Target, a beta-hydroxyacyl-ACP dehydratase from Desulfosarcina (possibly one domain of it): MTPAGPDFANLTIETLLPHRGRMLLVDEILEVDDRQATALSVVREDWPLFKDGFCNPLILIELVAQTSGIHNGLTRLKERGAGEDNGGWLVGVKQAVFHTAAIALGKRITTTAKNAFVFDDLREIAGSATIDGAIAAEVTLQVMEAK
Starting binder, a nanobody numbered sequentially from its first residue: QVQLQESGGGLVQAGGSLRLSCAASGSTSTFGNMGWYRQAPGKEREFVAGIFRGGSPFYADSVKGRFTISRDNAKNTVYLQMNSLKPEDTAVYYCAVRTRSPGKVPPFSPSNMDYWGQGTQVTVSS

The two are predicted to dock like this:
């Protein structure tokens, strides 16, 4: 028996995240390692919280959550293999600070998420979102990994 | 419109080292993911190592601990330091870059790399 490591050449966002269709908001992995990820997303009309050409900044919480799923999903894949991926879920927003009131259609959003604290299956995620080179949100999330 | 020039290949004894370089030039100012791939005679091209724009490296299992990928974004150049070379590392080594807009694609899949170099031969004698 030969255990295989992750196949990064063929790894997709869908392999690392349970989200599908229009609920999969992140578009590209810009950076990932064992403790953090950076993703790029472009605002589309079919996004949740989109209305009249603009998306509500609360979407940035979900973007940071999905971004954290990238590196935590990679860790699960390395530790458990593909057939044992049960995912995780957002259990709380400890803090969220927003510096924008609305996000226009087509804006490019860079999100970074990193593990600030890990205890058993609980992760505290320090995250941020940047739009046009400026911080648009800073969030602290609590995520529970499934066993 | 993007040209890739590999260098640094050659003949080396088992246990030896080589450093490959790949300089990217052309009409675009932004290069995303960069990678090294190899193709041995009679085999399909396989992933060797990849590096994100921000510098996070990833390796095929067969080269972990022996090869190191790095990049210099100011020079649009990607490097592959190959240590402890084995005869099974013998192949033509290709560099590739991705320049397209973001999408939900595998970061280093050969089908998603936009430009390829012409390759440099690495031969490891036993």
């Amino acid at each position: 028996m030969t255990p295989a490591g992750p196949d990064f050449a063929n790894l997709t966002i869908e392999t690392l995240l349970p989200h599908r269709g229009r609920m999969l908001l992140v578009d590209e992995i810009l950076e990932v390692d064992d403790r953090q990820a950076t993703a790029l997303s472009v605002v589309r009309e079919d996004w949740p919280l989109f209305k009249d050409g603009f998306c509500n900044p609360l979407i940035l919480i979900e973007l940071v959550a999905q971004t954290s799923g990238i590196h935590n999903g990679l860790t699960r894949l390395k530790e458990r293999g593909a057939g044992e991926d049960n995912g995780g879920w957002l259990v709380g927003v400890k803090q969220a600070v927003f510096h924008t009131a609305a996000i226009a259609l087509g804006k490019r959003i860079t999100t970074t998420a990193k593990n600030a604290f890990v205890f058993d299956d609980l992760r505290e995620i320090a995250g941020s979102a940047t739009i046009d080179g400026a911080i648009a949100a800073e969030v602290t999330l609590q995520v529970m990994e499934a066993k | 419109q993007v040209q890739l020039q590999e260098s640094g290949g050659g003949l080396v004894q088992a246990g030896g080292s080589l450093r490959l370089s790949c300089a990217a030039s052309g009409s675009t100012s932004t290069f995303g993911n960069m990678g090294w791939y190899r193709q041995a005679p009679g085999k399909e091209r396989e992933f060797v190592a990849g590096i994100f724009r921000g510098g996070s490296p990833f390796y095929a299992d067969s080269v972990k601990g022996r090869f190191t990928i790095s990049r210099d974004n100011a020079k649009n150049t990607v490097y592959l330091q190959m240590n402890s070379l084995k005869p099974e590392d013998t192949a033509v080594y290709y560099c590739a870059v991705r320049t397209r807009s973001p999408g939900k694609v595998p970061p280093f899949s050969p089908s998603n790399m936009d430009y390829w170099g012409q390759g440099t031969q690495v031969t490891v004698s036993s």
Nobody has measured binding here: every structure and every outcome below comes from a structure prediction model.

What happens if the nanobody's second CDR loop trades one greasy side chain for a smaller one while its third gains a charge? The first round makes F52L + P106D together, and the pair scores below the starting design. F52L swaps a flat aromatic ring for a branched chain; P106D replaces a rigid, uncharged residue with an acid. The model has no trustworthy placement for the binder before or after, so the contacts can't explain the drop, and the two changes can't be separated. The starting design remains the current lead.

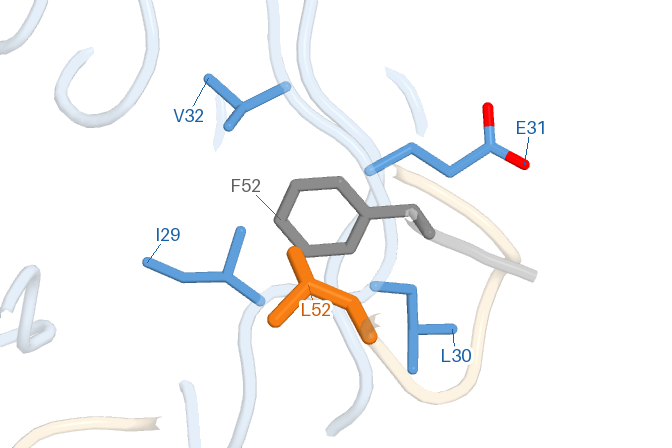
Close-up of F52L, with the old side chain in gray, the new one in orange and the target's I29, L30, E31 and V32 in blue. Throughout, dashed lines are the polar contacts of just the one model drawn; some don't hold up in repeat predictions, and the text doesn't count them.

Does the third CDR loop need its positive charge at position 104? K104N keeps a polar side chain but shortens it and removes the charge. It scores below the current lead. Losing a charge could matter beside an acidic target residue, but neither model places the binder reliably enough to show that K104 has such a partner. The result stands without a structural reason, and K104 stays.

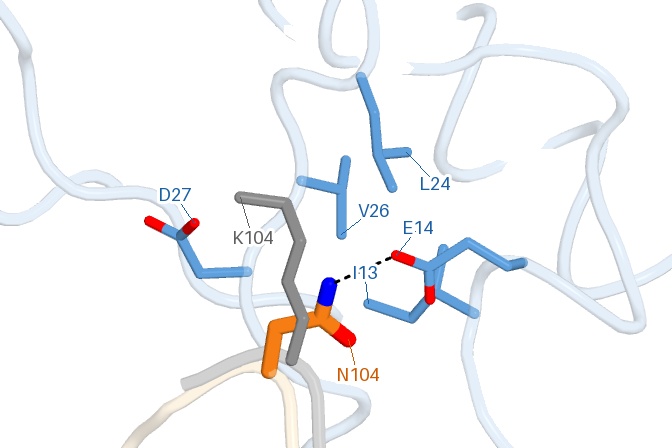
Close-up of K104N, with the target's I13, E14, L24, V26 and D27 drawn.

Can a charged residue stand in for the aromatic one at position 108, also in the third CDR loop? F108K exchanges a water-shy ring for a long, flexible, positively charged chain, and the design again ranks below the current lead. That is a drastic change of character, but the predicted position of the binder is too uncertain on both sides to say what either residue touches. F108 is kept.

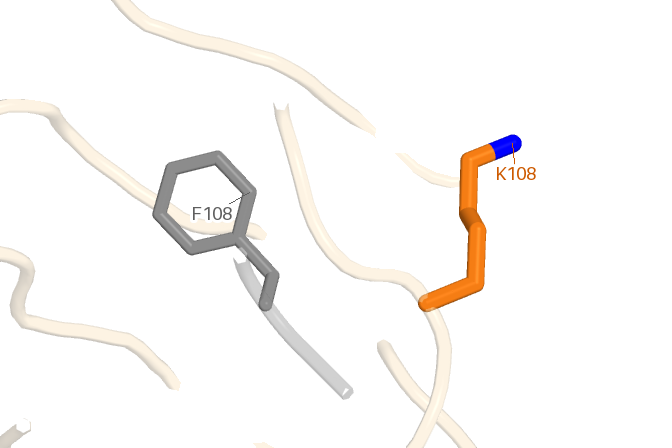
Close-up of F108K, with the old binder laid onto the new pose and no target residue close enough to draw.

Would more bulk help the third CDR loop? This round combines G103Y + P107K, giving the loop a large aromatic ring where it had no side chain, and a charged chain where it had a compact proline. Together they score below the current lead. Either change, or both, could be responsible, and with no dependable pose there are no contacts to decide between them. Neither is carried forward.

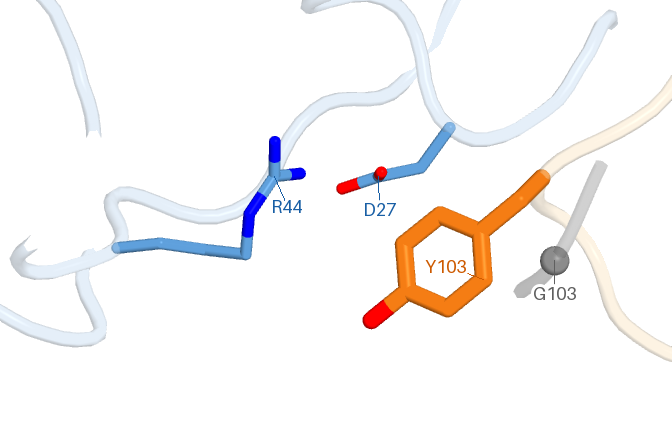
Close-up of G103Y, with the target's D27 and R44 drawn.

What if two positions become aliphatic at once? F58L + K104V trims an aromatic residue in the second CDR loop and replaces a charged one in the third. The score falls below the current lead's. K104 has now been replaced in two rounds, by a polar residue and by a greasy one, and neither version does better, though here F58L shares the blame. The models still don't settle on an interface that would explain it.

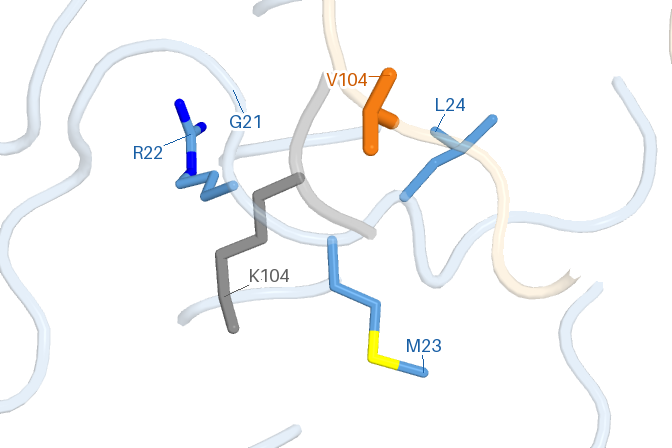
Close-up of K104V, with the old binder laid onto the new pose and the target's G21, R22, M23 and L24 drawn.

Could position 103 use a negative charge? G103E puts an acidic side chain where glycine offers only backbone. This too comes out below the current lead. An acid can pair with a basic target residue or be repelled by an acidic one, but the uncertain placement doesn't show which it would meet. The glycine stays, and the starting design is still the one to beat.

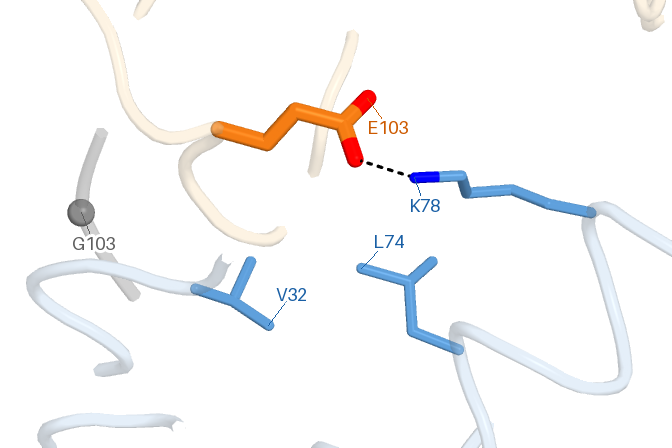
Close-up of G103E, with the old binder laid onto the new pose and the target's V32, L74 and K78 drawn.

What does the third CDR loop do with two larger, greasy residues? T99L + P107F scores above the current lead and takes its place. There is now an interface to read. F107 lies against the target's L11, T12, L16 and I29, and its backbone hydrogen-bonds with the backbone of L11. L99 has no lasting contact with the target. A large aromatic ring probably suits this mostly greasy patch, but since the changes came together, the gain can't be credited to F107 alone.

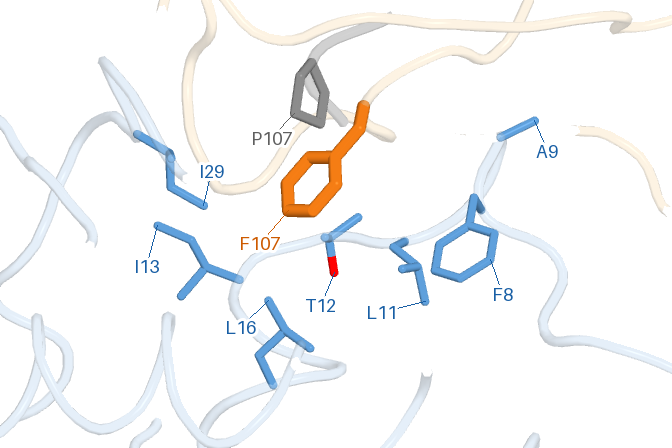
Close-up of P107F, with the target's F8, A9, L11, T12, I13, L16 and I29 drawn.

Does the side chain at position 105 matter? V105G removes it almost entirely, and the design scores about level with the current lead. Valine makes only slight contact with the target's L11 and T12, and glycine does the same, so there was probably little to lose. Elsewhere the exchanges are mixed: K104 gains a salt bridge with the target's D27, while S56 and G103 lose backbone hydrogen bonds with V32 and I13. With no improvement, V105 is retained.

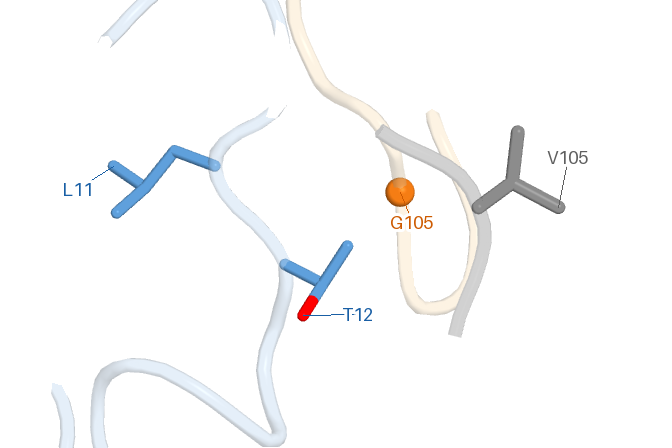
Close-up of V105G, with the target's L11 and T12 drawn.

What if position 103 gets a long, positively charged side chain instead? G103R scores far above the current lead and becomes the new one. Glycine offered only backbone hydrogen bonds, with the target's I13 and D27. Arginine keeps both and adds one with E14, while its side chain forms a salt bridge with D27, hydrogen-bonds to the backbone of L24 and V26, and lies against L24. The likely reason is charge: a basic side chain beside an acidic residue. That seems to outweigh the nearby target R44, which carries the same charge as the newcomer.

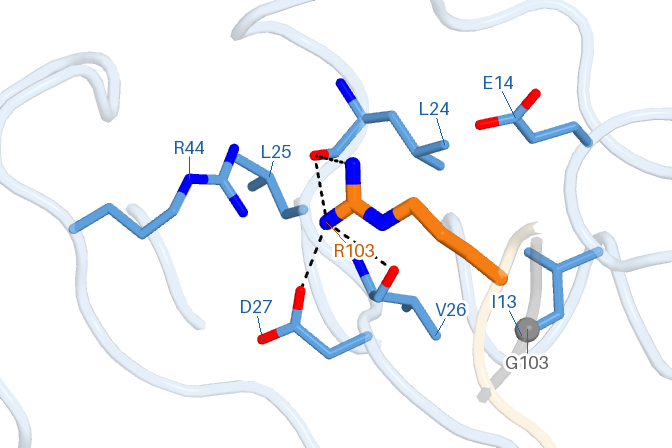
Close-up of G103R, with the target's I13, E14, L24, L25, V26, D27 and R44 drawn.

Is any positive charge good enough at position 100? R100K keeps the charge and changes the shape of the side chain, and it scores below the current lead. R100 rests against the target's E28; K100 only grazes it. Both residues are basic, so charge alone doesn't account for the difference. Arginine's larger, flatter end group may simply cover the glutamate better. R100 stays.

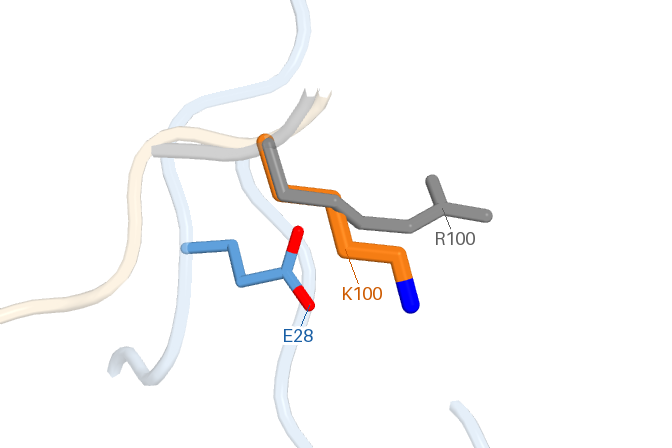
Close-up of R100K, with the target's E28 drawn.

Does the patch under F107 need an aromatic ring, or will any greasy side chain do? P106S + F107I tests this with a second change alongside, and falls far below the current lead. Before, P106 sat against the target's N10 and T12, and F107 covered L11, T12, I13, L16 and I29. Afterwards the model no longer places the binder with confidence. Isoleucine is greasy but smaller than phenylalanine, so it may fill the patch less well. The lost proline could matter just as much.

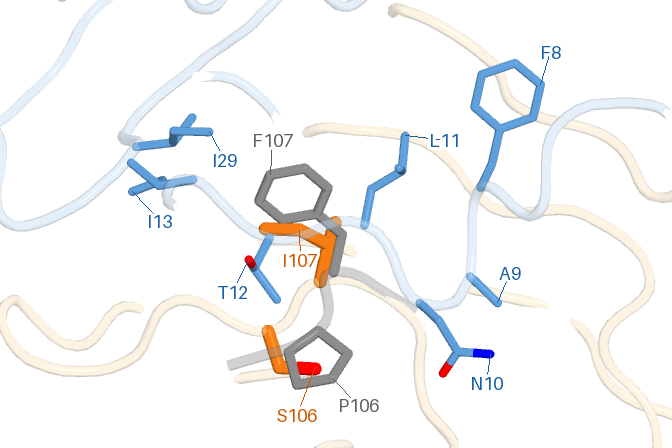
Close-up of F107I and P106S, with the variant laid onto the earlier design's pose and the target's F8, A9, N10, L11, T12, I13 and I29 drawn.

Then what about keeping the ring and adding a hydroxyl? F107Y comes paired with R53F, which turns a basic residue in the second CDR loop into an aromatic one. The result is far below the current lead. R53 had formed a salt bridge with the target's E31, which phenylalanine can't do, and tyrosine brings a polar group to a largely greasy patch. Either could hurt, but the confident pose is gone, so the model can't show which does. Both original residues remain.

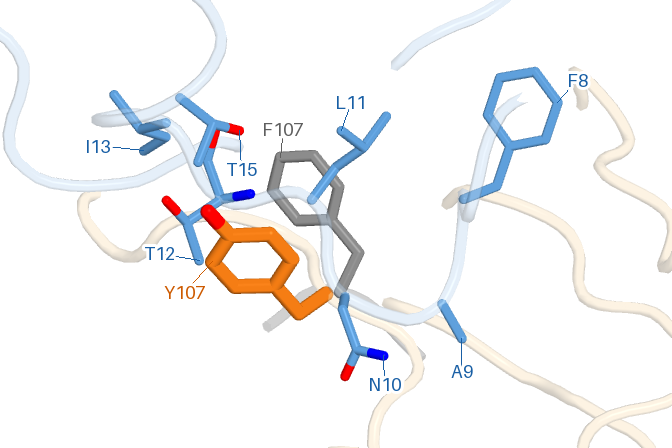
Close-up of F107Y, with the variant laid onto the earlier design's pose and the target's F8, A9, N10, L11, T12, I13 and T15 drawn.

Position 105 tolerated losing its side chain, so will it accept a longer, polar one? V105Q scores far below the current lead. Its own contacts hardly change: glutamine, like valine, only brushes the target's L11 and T12. The visible losses are elsewhere, where D61 gives up a hydrogen bond to the backbone of G5, and S101 loses its backbone hydrogen bond with I29. Why a change at 105 would cause this is not clear from the contacts, so V105 is kept.

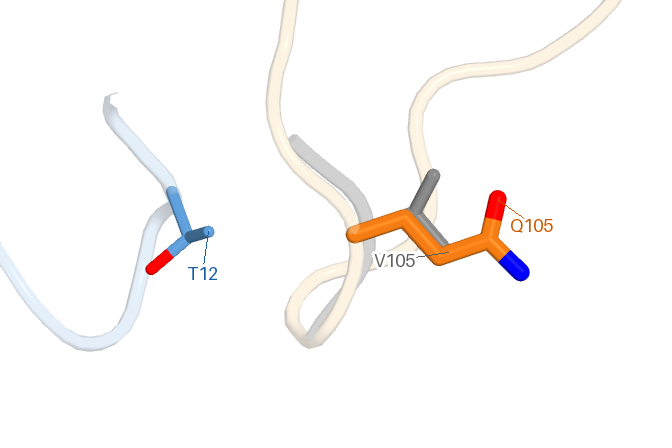
Close-up of V105Q, with the target's T12 drawn.

The target shows acidic residues near the second CDR loop, so would another arginine there pay off? S56R + F108Y scores far below the current lead, even though R56 forms salt bridges with the target's E31 and D33. The binder shifts in the predicted complex. S56 loses its backbone hydrogen bond with V32 and its link to K78, and position 108 loses its hold on A9. The new salt bridges evidently don't make up for the rest, but the pairing hides which change does the damage.

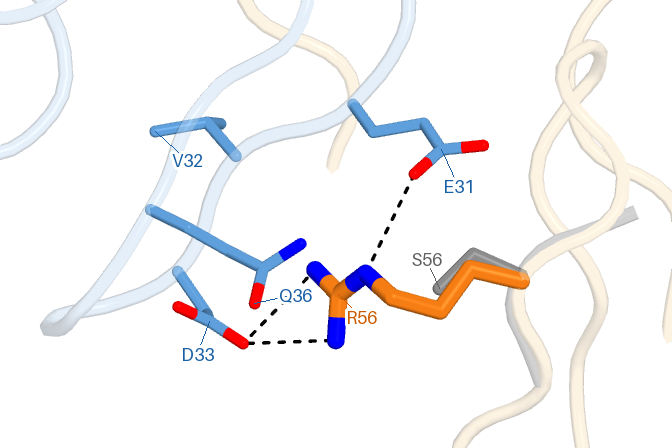
Close-up of S56R, with the old binder laid onto the new pose and the target's E31, V32, D33 and Q36 drawn.

Can the first CDR loop contribute? G32I gives a bare glycine a branched, greasy side chain. It scores above the current lead and replaces it. G32 had no lasting contact with the target, whereas I32 lies against L30, a greasy residue that likely welcomes greasy company. Nearby contacts rearrange: F107 gains a backbone hydrogen bond with A9 but moves off L16, and F52 moves off L74.

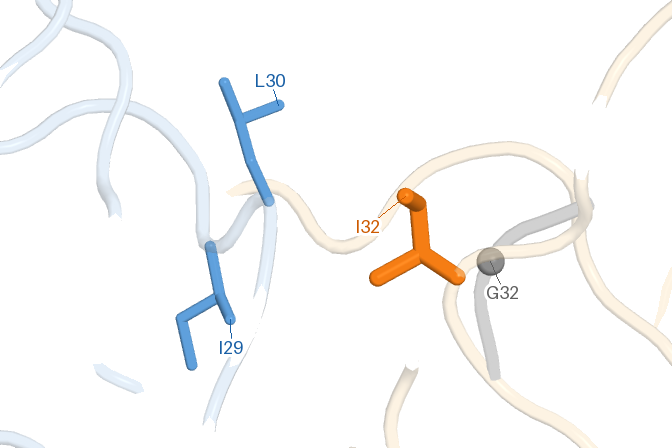
Close-up of G32I, with the target's I29 and L30 drawn.

What does position 107 do when it is changed alone, to something polar? F107Q scores far below the current lead. F107 had lain against the target's L11, T12, I13 and I29, with backbone hydrogen bonds to A9 and L11. Q107 keeps only its contact with L11. A polar side chain is probably a poor match for this greasy surface. The damage also reaches the second CDR loop, where R53 loses its salt bridge with E31. This time no second change clouds the result, and F107 stays.

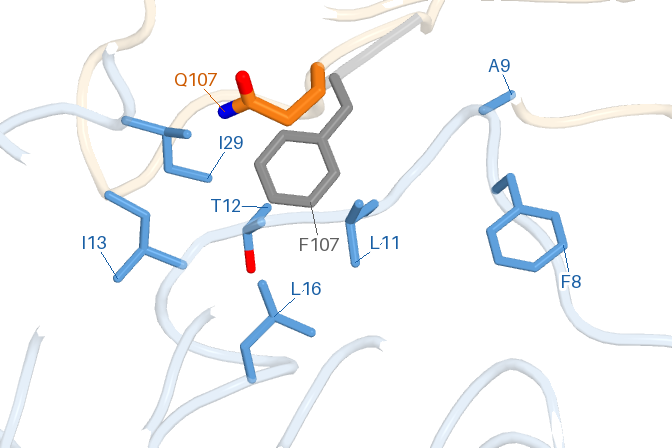
Close-up of F107Q, with the target's F8, A9, L11, T12, I13, L16 and I29 drawn.

Is the neighboring ring at position 108 as particular? F108L, also made alone, swaps it for a smaller aliphatic chain and lands far below the current lead. Yet L108 keeps both contacts F108 had with the target's A9, one through side-chain packing and one through the backbone. Other contacts do weaken: R53 loses its salt bridge with E31, and R103 and F107 each lose a backbone hydrogen bond. The contacts at 108 itself don't explain so large a drop. F108 remains, and so does the current lead.

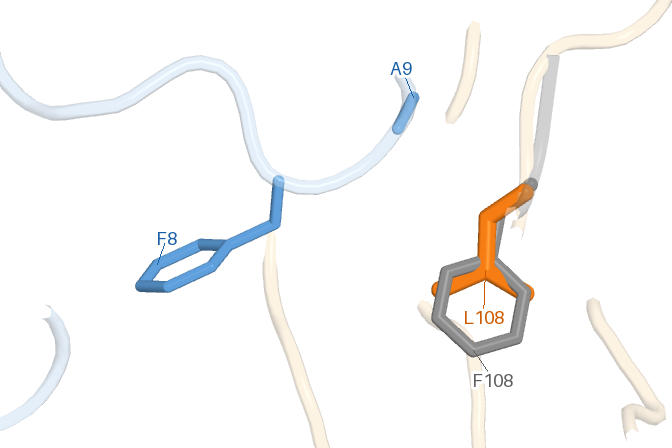
Close-up of F108L, with the target's F8 and A9 drawn.

The best design overall is therefore the one that reached the lead with G32I, carrying T99L, P107F, G103R and G32I. It scores far above the starting design, and its predicted interface is confident.
Final binder: QVQLQESGGGLVQAGGSLRLSCAASGSTSTFINMGWYRQAPGKEREFVAGIFRGGSPFYADSVKGRFTISRDNAKNTVYLQMNSLKPEDTAVYYCAVRLRSPRKVPFFSPSNMDYWGQGTQVTVSS

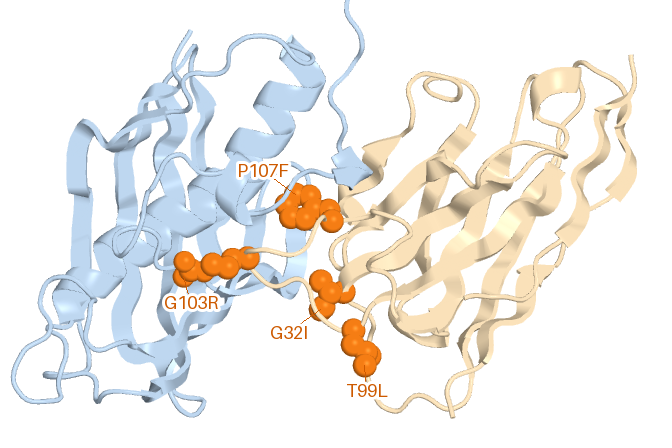
The whole final complex, with the target in pale blue, the binder in pale orange and the side chains that differ from the start as orange spheres.

So what does this target want from a binder? The predictions favor a third CDR loop that combines grease with well-placed positive charge. Position 107 wants phenylalanine, set against the target's L11, T12, I13 and I29. Glutamine fails there on its own; isoleucine and tyrosine also fail, though each was tested with a second change. Position 108 favors phenylalanine too, for reasons the contacts leave open.

Position 103 wants arginine, which reaches the target's acidic D27 and nearby backbone. Glutamate did poorly there, as expected next to an acid, though that test came before the pose was reliable. At position 100, arginine beats lysine beside E28. R53 pairs with E31 in the final model and is best kept, although its only replacement was tested alongside another change.

In the first CDR loop, a greasy residue at 32 helps by meeting L30. In the second, S56 links to V32, D33 and K78, and extra charge there is a doubtful trade. Position 105 can lose its side chain at little predicted cost, but glutamine is best avoided.

The broader lesson is to match each side chain to its surroundings: aromatic on the greasy patch, basic beside the acids. A new salt bridge is not enough if the rest of the interface has to move to make it.